The target is a bacterial type II toxin-antitoxin system PemK/MazF family toxin.

Target sequence: MKRPSDIIIDDFTDINLRTVVHVPIIVVCKNTSDYPGKYTARLWDIHKKPTRFVLVKEKIEEIRRCIPPHMARFEPESIDDPVIVETWI

Starting antibody Fv, with heavy chain (HC) and light chain (LC) each numbered sequentially: VH: QVQLLESGGKLVKPGGSLRLSCAASGFTLSRSNMIWIRQAPGKGLEWISYIYTFEDRTIYADSLMGRFTISRDNAKNSLYLQMNSLRTEDTAVYYCARHSLSRDSSGKFIVYLDHWGQGTLVTVSS VL: DIVMTQSPLSLPVTPGEPASISCRSSQSLEDSNGYSLLEWYLQKPGQSPQLLIYLTSDLLSGVPDRFSGSGSGTDFTLKISRVEAEDAGVYYCMQRTQFPFTFGGGTKVEIK

Predicted complex (target, then binder):
């Protein structure tokens, strides 16, 4: 039996993220091993590991339209995993 | 080396206008969330305005009542604060700062104002 | 806006003695998981502010372990176990729970 898989969602603006995590962080990646050739946006908690909630899209613009409008975009640091494109907090 | 250098602070009369500049080096300013903060003489710190990397969205402290405008110029790698209808209570040292994301040694996210300029003094007096 | 109130406003301290600074918010900074987005900054004389503590109690890398932060809800405390000369300056708490981010009025730590 496989581990519980990701919960693929359509849009983060449809979810009250504060009911799922305390300090929502959305990490955007490209071409992860689980989603080759795709952009993903995964919900994290600031102190916790990543959640199972993930948004999967073909284009980064589609990801960005699904980010709650009050969140700020941050570019990755040079030491971050190269699949990380941007982080929203 | 990340550096921020504010300039343009001077003495102005009430009702006047002034534009402050913040020259950035060691990073691409347009890729960072930036903030203006001021400190009146003998007083605490007060945030003023914030500019997002995404779509250059801007937000302002309500106390400014629409008198100030934050902007940036990518070609000059510079942040600006246009101040209009200045009042004596706007007398302060004005700082620009970078709002950054990093990781601690355990991989936990840290979001904070990691670099500040030295400040530029604006004096509003008749 | 969330009002942050610090006490004392001025704190003269003998080197080697402990110091304690209080910060109170006008509404709870605590979320359902018990985390508070409260930071402590130090502004040394002639310098810009620098972060010491984030998430109420977590020390930024390079900050000496004589510094500690605690608190929850509306009441927060910064402690220095044994004050040193380089600790002089104005200490600010700041909440980042909701916009606008707001600072306390500052506590000036002076070395006697």
């Amino acid at each position: 039996m496989k581990r519980p898989s990701d919960i693929i969602i359509d849009d983060f603006t449809d979810i009250n993220l504060r009911t799922v995590v305390h300090v929502p962080i959305i990490v955007v990646c490209k071409n992860t091993s689980d989603y080759p050739g795709k952009y993903t946006a995964r919900l994290w908690d600031i102190h916790k590991k990543p959640t199972r909630f993930v948004l999967v899209k073909e284009k980064i613009e589609e990801i960005r339209r699904c980010i709650p409008p009050h969140m700020a975009r941050f570019e990755p640091e040079s030491i971050d995993d190269p699949v990380i494109v941007e982080t929203w907090i | 080396q990340v550096q921020l250098l504010e300039s343009g602070g001077k003495l102005v009369k009430p009702g006047g206008s002034l534009r402050l500049s913040c020259a950035a080096s060691g990073f691409t300013l347009s890729r960072s969330n930036m903030i203006w903060i001021r400190q009146a003489p003998g007083k605490g710190l007060e945030w003023i305005s914030y500019i997002y990397t995404f779509e250059d969205r801007t937000i302002y402290a309500d106390s400014l009542m629409g008198r100030f405008t934050i902007s940036r110029d990518n070609a000059k790698n510079s942040l600006y604060l246009q101040m209009n209808s200045l009042r004596t209570e706007d007398t302060a040292v004005y700082y620009c700062a970078r709002h950054s994301l990093s990781r601690d040694s355990s991989g936990k996210f840290i979001v904070y104002l990691d670099h500040w300029g030295q400040g530029t003094l604006v004096t509003v007096s008749s | 806006d969330i009002v942050m109130t610090q006490s004392p406003l001025s704190l003269p301290v003998t080197p080697g003695e402990p110091a304690s600074i209080s910060c109170r918010s006008s509404q709870s900074l605590e979320d359902s998981n018990g985390y508070s987005l409260l930071e402590w900054y130090l502004q040394k004389p002639g310098q810009s502010p620098q972060l010491l503590i984030y998430l109420t109690s977590d020390l930024l890398s390079g900050v000496p372990d004589r510094f500690s932060g605690s608190g929850s809800g509306t009441d927060f405390t910064l402690k220095i176990s044994r004050v040193e000369a380089e600790d002089a300056g104005v200490y600010y708490c700041m909440q980042r729970t909701q916009f606008p981010f707001t600072f306390g009025g500052g506590t000036k730590v002076e070395i006697k």

Every structure and binding outcome here came from computational prediction, and none was measured.

The first variant, LC p.Asp31Glu, was predicted to be neutral. In CDR-L1, the aspartate had rested against target His22, whereas the longer glutamate kept the charge but found no steady partner. That contact apparently contributed little, and the starting design remained the current lead.

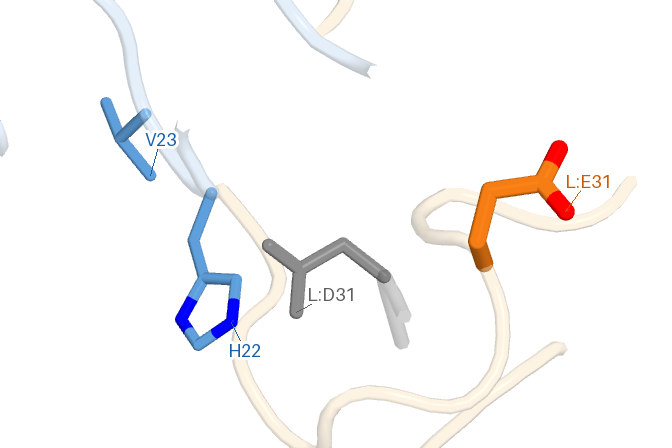
LC p.Asp31Glu beside target His22 and Val23, with the old side chain gray, the new one orange and target residues blue. The close-ups each come from a single predicted structure, whose polar contacts are dashed; the text follows the consensus of the predictions, so the two can differ.

HC p.Tyr52Met + HC p.Lys108Asn ranked higher and became the current lead. In CDR-H2, Tyr52 had hydrogen-bonded to the backbone of target His70 and packed against Ala72. Methionine gave up the bond but lay against both Met71 and Ala72, a surface that may suit a flexible, nonpolar side chain. In CDR-H3, Asn108 touched target His47 as the lysine had. Nearby, HC Asn33 gained contact with target Phe74, and HC Thr53 gained a hydrogen bond to target Arg73. Neither replacement was tested alone, so the credit could not be divided.

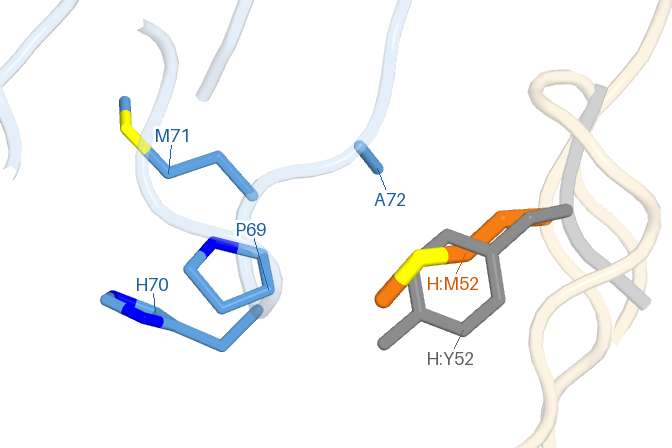
HC p.Tyr52Met with target Pro69, His70, Met71 and Ala72.

HC p.Phe54Tyr + LC p.Glu30Gly was predicted to be beneficial, and both replacements were carried forward. Phe54 had packed against target Arg64 and Trp88, and tyrosine added Arg73, although phenylalanine had also reached that residue in the starting model. Aromatic rings generally sit well against arginine and tryptophan. LC position 30 had no steady contact before or after, while LC Asp58 gained a hydrogen bond to target His47. The source of the improvement remained uncertain.

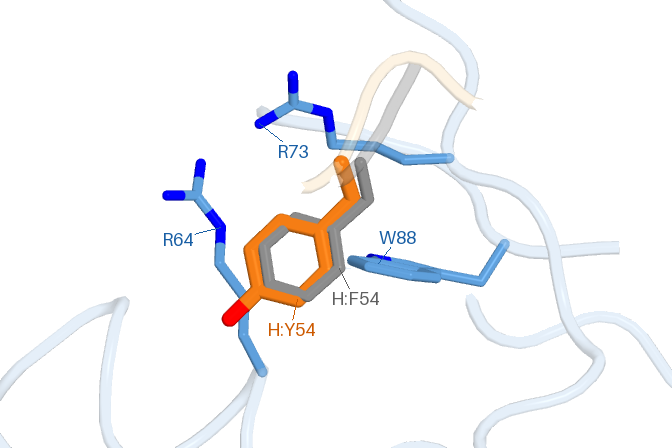
HC p.Phe54Tyr with target Arg64, Arg73 and Trp88.

The single replacement LC p.Phe99Tyr ranked higher and joined the current lead. This CDR-L3 phenylalanine had only grazed target His70, whereas tyrosine hydrogen-bonded to its backbone. Since the side chains differ only by a hydroxyl, the likely explanation was that this group reached an available polar partner while the ring was preserved.

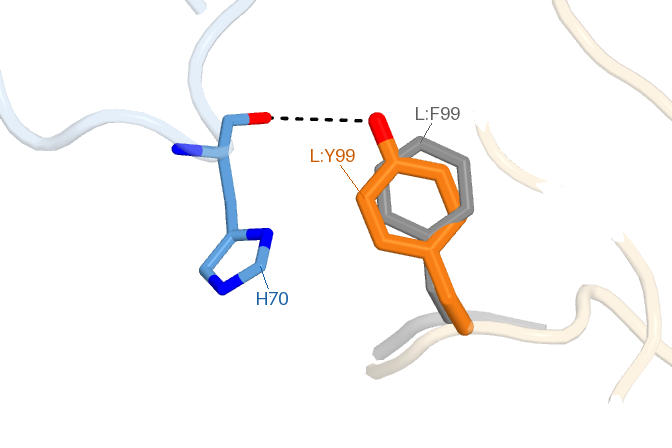
LC p.Phe99Tyr with target His70.

HC p.Ser100Thr + LC p.Asp58Asn + LC p.Leu59Arg left the ranking about the same and was not kept. Threonine in CDR-H3 brushed target Phe74 just as serine had. In CDR-L2, asparagine lost the aspartate's hydrogen bond to target His47, and neither residue at position 59 engaged the target. That bond seemed dispensable, at least in this combination.

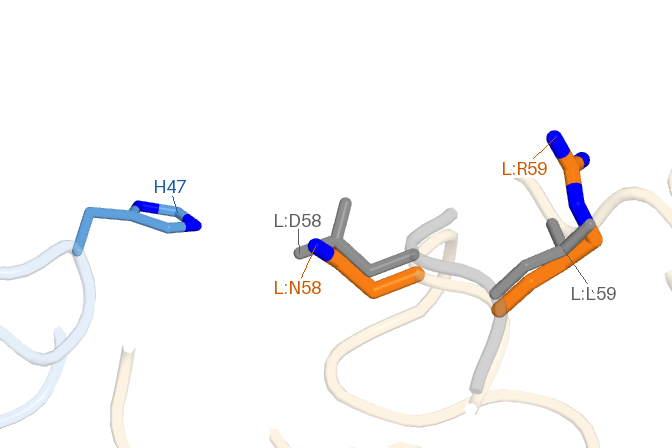
LC p.Asp58Asn and LC p.Leu59Arg with target His47.

On its own, HC p.Ser100Thr was predicted to be neutral. The extra methyl group left the contact with target Phe74 marginal. Elsewhere in the loop, HC Ser102 gained a hydrogen bond to target Glu77, while HC Phe109 lost its packing against target Val27 and Trp44. These shifts may have offset each other, and serine stayed.

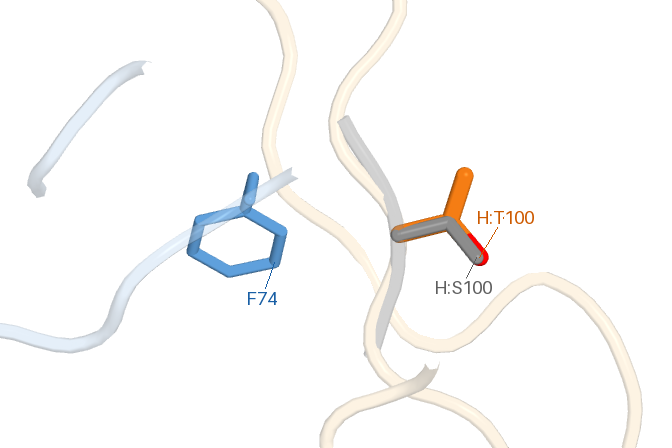
HC p.Ser100Thr with target Phe74.

HC p.Ser102Arg + LC p.Asn33Gly + LC p.Arg96Trp ranked higher, giving a new current lead. Two positions that had lacked steady contacts now had partners: HC Arg102 formed a salt bridge with target Glu77, and LC Trp96, in CDR-L3, packed against target Ile89. Both pairings made chemical sense, with a long cation reaching an acid and a broad ring covering a hydrophobic side chain. LC Gly33 skimmed target His22, as asparagine had. Meanwhile, LC Tyr35 gained contact with target Asp45, and HC Leu101 lost contact with target Ile89. The gain belonged to the set, since no replacement was isolated.

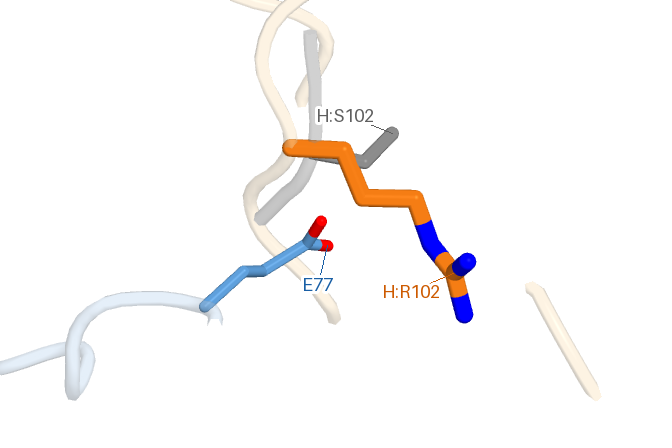
HC p.Ser102Arg with target Glu77.

For LC p.Leu60His + LC p.Gln98Glu, the prediction was neutral, and the current lead stood. Neither position held a steady target contact before or after. HC Arg57 lost its hydrogen bond to the backbone of target Pro69, and HC Phe109 lost its backbone pairing with target Ile46, without an evident cost in rank.

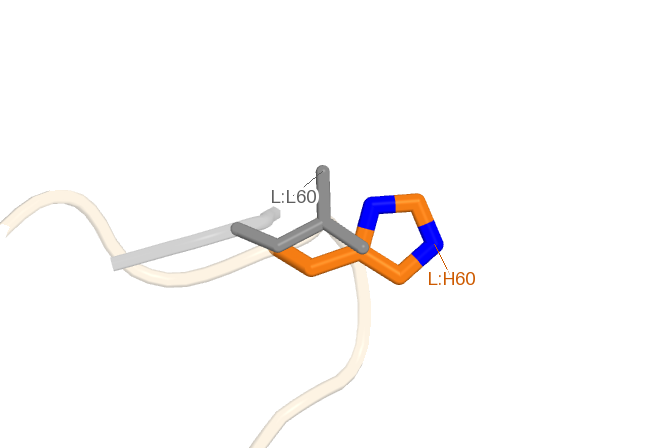
LC p.Leu60His, with no target residue close enough to be drawn.

HC p.Tyr54Phe + LC p.Asp31Thr + LC p.Ser32Asp ranked level with the current lead and was set aside. Phenylalanine retained the packing against target Arg64, Arg73 and Trp88, suggesting that the ring mattered more than the hydroxyl here. LC Asp31 and Ser32 had no steady contacts in the current lead. Their successors approached target His22, Thr31 with a hydrogen bond and Asp32 only faintly, but brought no net advantage.

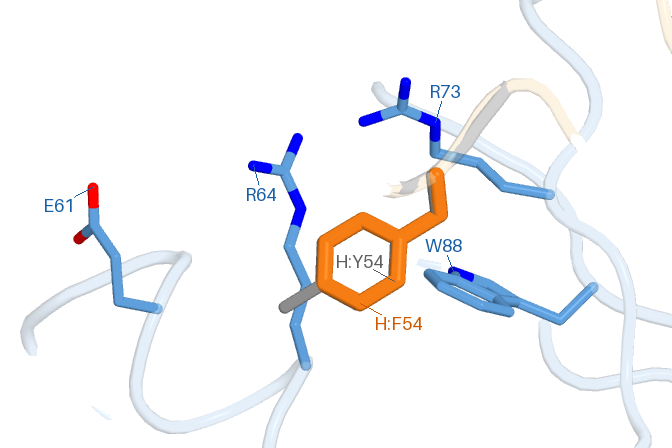
HC p.Tyr54Phe with target Glu61, Arg64, Arg73 and Trp88.

LC p.Asp31Ser + LC p.Ser36Ala was predicted to be neutral and was not adopted. Like threonine, serine at position 31 hydrogen-bonded to target His22 where aspartate had been unengaged. Position 36 stayed out of steady contact. A hydrogen bond may yield little when its partners could bond equally well to water, which could explain the indifference at position 31.

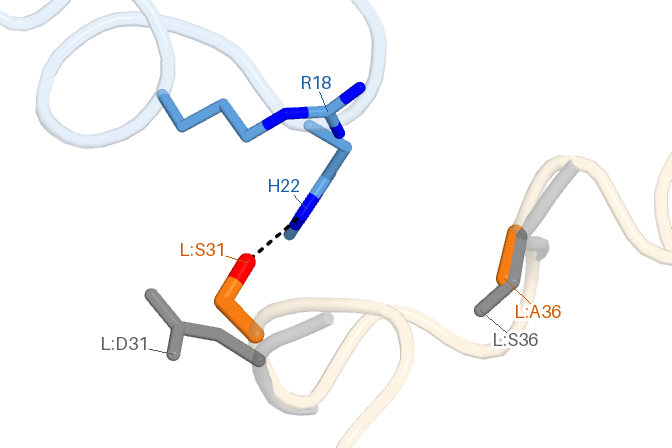
LC p.Asp31Ser and LC p.Ser36Ala with target Arg18 and His22.

Pairing HC p.Ser100Thr + LC p.Ser36Ala made no appreciable difference to the ranking. Threonine again only grazed target Phe74, and alanine, like the serine before it, had no steady partner. These small changes offered the target nothing new, and both serines were retained.

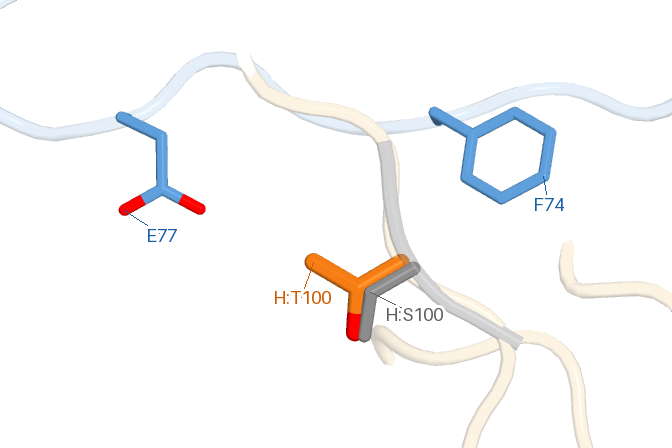
HC p.Ser100Thr with target Phe74 and Glu77.

HC p.Leu113Ile came out neutral in the prediction. Neither isomer made steady target contact from this CDR-H3 position, so moving the side-chain branch probably had little effect on the interface. Leucine remained.

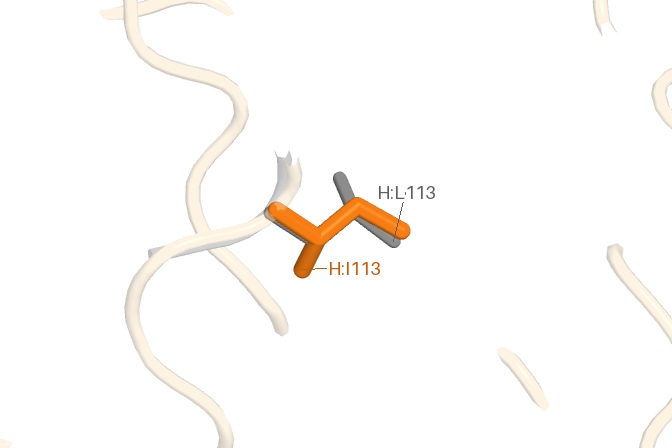
HC p.Leu113Ile, with no target residue near enough to be shown.

HC p.Ser100Thr + LC p.Thr97Ile ranked alongside the current lead without displacing it. HC position 100 kept its faint touch on target Phe74. In CDR-L3, isoleucine turned a marginal contact with target Arg18 into packing, as a larger nonpolar side chain can do along an arginine.

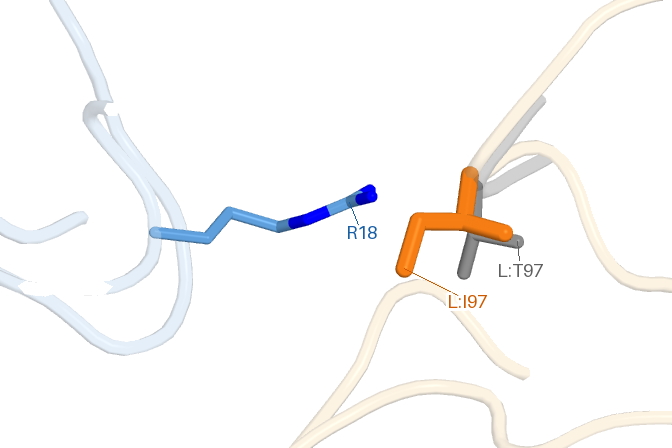
LC p.Thr97Ile with target Arg18.

Tested alone, LC p.Thr97Ile was predicted to be neutral. Isoleucine again packed against target Arg18, which threonine had scarcely reached. The result made it unlikely that HC Thr100 had masked a benefit, and suggested that covering this charged residue was worth little. The current lead was unchanged.

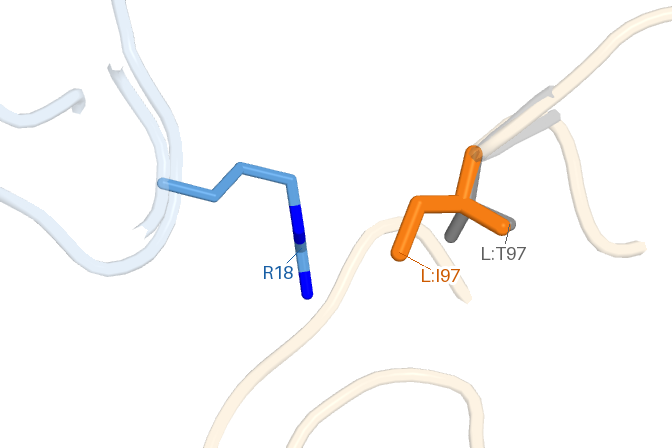
LC p.Thr97Ile, as a lone replacement, with target Arg18.

HC p.Tyr50Ser + HC p.Leu101Asp + LC p.Gly33Lys was predicted to be strongly deleterious and was discarded. The complex could not be modelled with confidence, so only the old contacts could guide interpretation. HC Tyr50 had packed against target Ala72, HC Leu101 against target Phe74 and Thr87, and LC Gly33 had brushed target His22. Removing a ring and placing a charge against a largely nonpolar patch were both plausible causes, although the lysine could not be excluded.

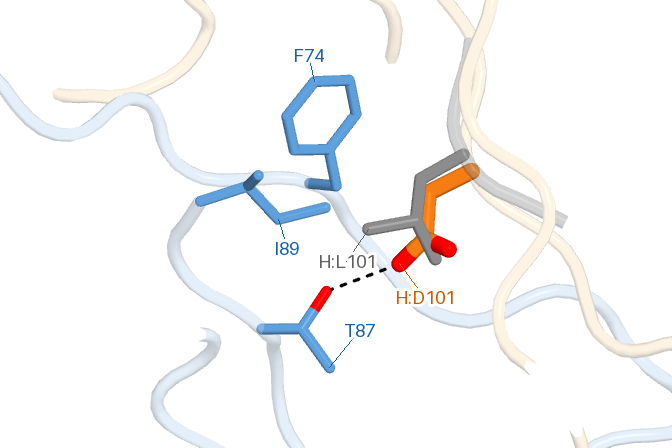
HC p.Leu101Asp with target Phe74, Thr87 and Ile89.

HC p.Met52Val + HC p.Thr53Trp ranked far lower and was rejected. Valine preserved the packing against target Ala72. Thr53, however, had held target Arg73 through hydrogen bonds involving both residues' backbones, and tryptophan exchanged this network for packing against Arg73, Phe74 and Glu75. HC Tyr54 also lost target Trp88, while HC Arg57 gained a bond to the backbone of target Met71. The bulky ring may have disturbed the close fit of CDR-H2, though valine could have contributed.

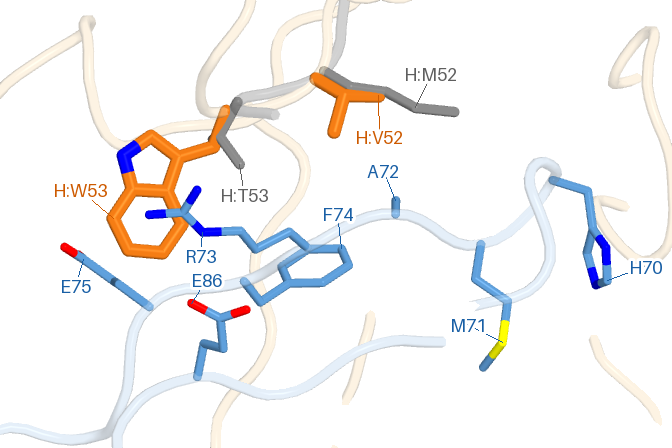
HC p.Thr53Trp and HC p.Met52Val with target His70 through Glu75 and Glu86.

The best design overall was therefore the one established by the seventh variant. It carried HC p.Tyr52Met + p.Phe54Tyr + p.Ser102Arg + p.Lys108Asn and LC p.Glu30Gly + p.Asn33Gly + p.Arg96Trp + p.Phe99Tyr. It ranked far higher than the starting design, with a confidently predicted interface.

Final sequence: VH: QVQLLESGGKLVKPGGSLRLSCAASGFTLSRSNMIWIRQAPGKGLEWISYIMTYEDRTIYADSLMGRFTISRDNAKNSLYLQMNSLRTEDTAVYYCARHSLRRDSSGNFIVYLDHWGQGTLVTVSS VL: DIVMTQSPLSLPVTPGEPASISCRSSQSLGDSGGYSLLEWYLQKPGQSPQLLIYLTSDLLSGVPDRFSGSGSGTDFTLKISRVEAEDAGVYYCMQWTQYPFTFGGGTKVEIK

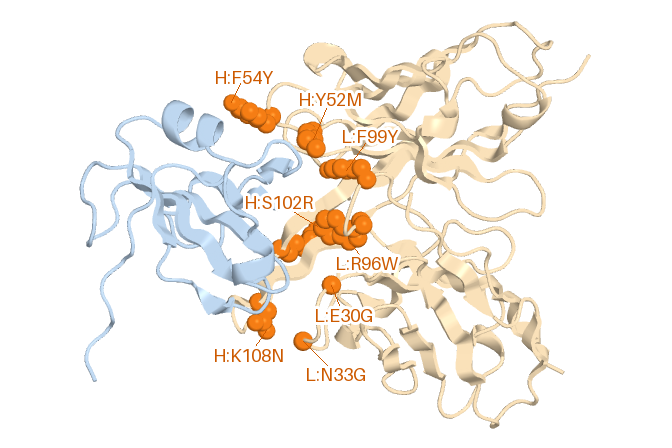
The final complex, with the target pale blue, the binder pale orange and side chains that differ from the start as orange spheres.

Taken together, the predictions favored a close fit along the target's strand from Ala72 to Phe74. This meant Tyr and Met at HC 50 and 52 against Ala72, small hydrogen-bonding residues at HC 33 and 53 against Arg73, and nonpolar Leu at HC 101 against Phe74 and Thr87. An aromatic ring at HC 54, either Tyr or Phe, covered target Arg64, Arg73 and Trp88. Around this core, arginines at HC 31 and 102 paired with target Glu75 and Glu77, and LC Trp96 joined HC Val111 on target Ile89. A neighboring patch received HC Phe109 against target Ile25, Val27, Trp44 and Ile46, and LC Tyr35 against target His22, Val23 and Asp45 through His47, though neither ring was varied. The clearest single gain came from Tyr at LC 99, whose hydroxyl could reach the backbone of target His70.

Extra contacts with target His22 or Arg18 brought no predicted benefit. The changes to avoid, judging from combined replacements, were bulk at HC 53 alongside a shorter HC 52, and loss of the HC 50 ring alongside new charges at HC 101 and LC 33.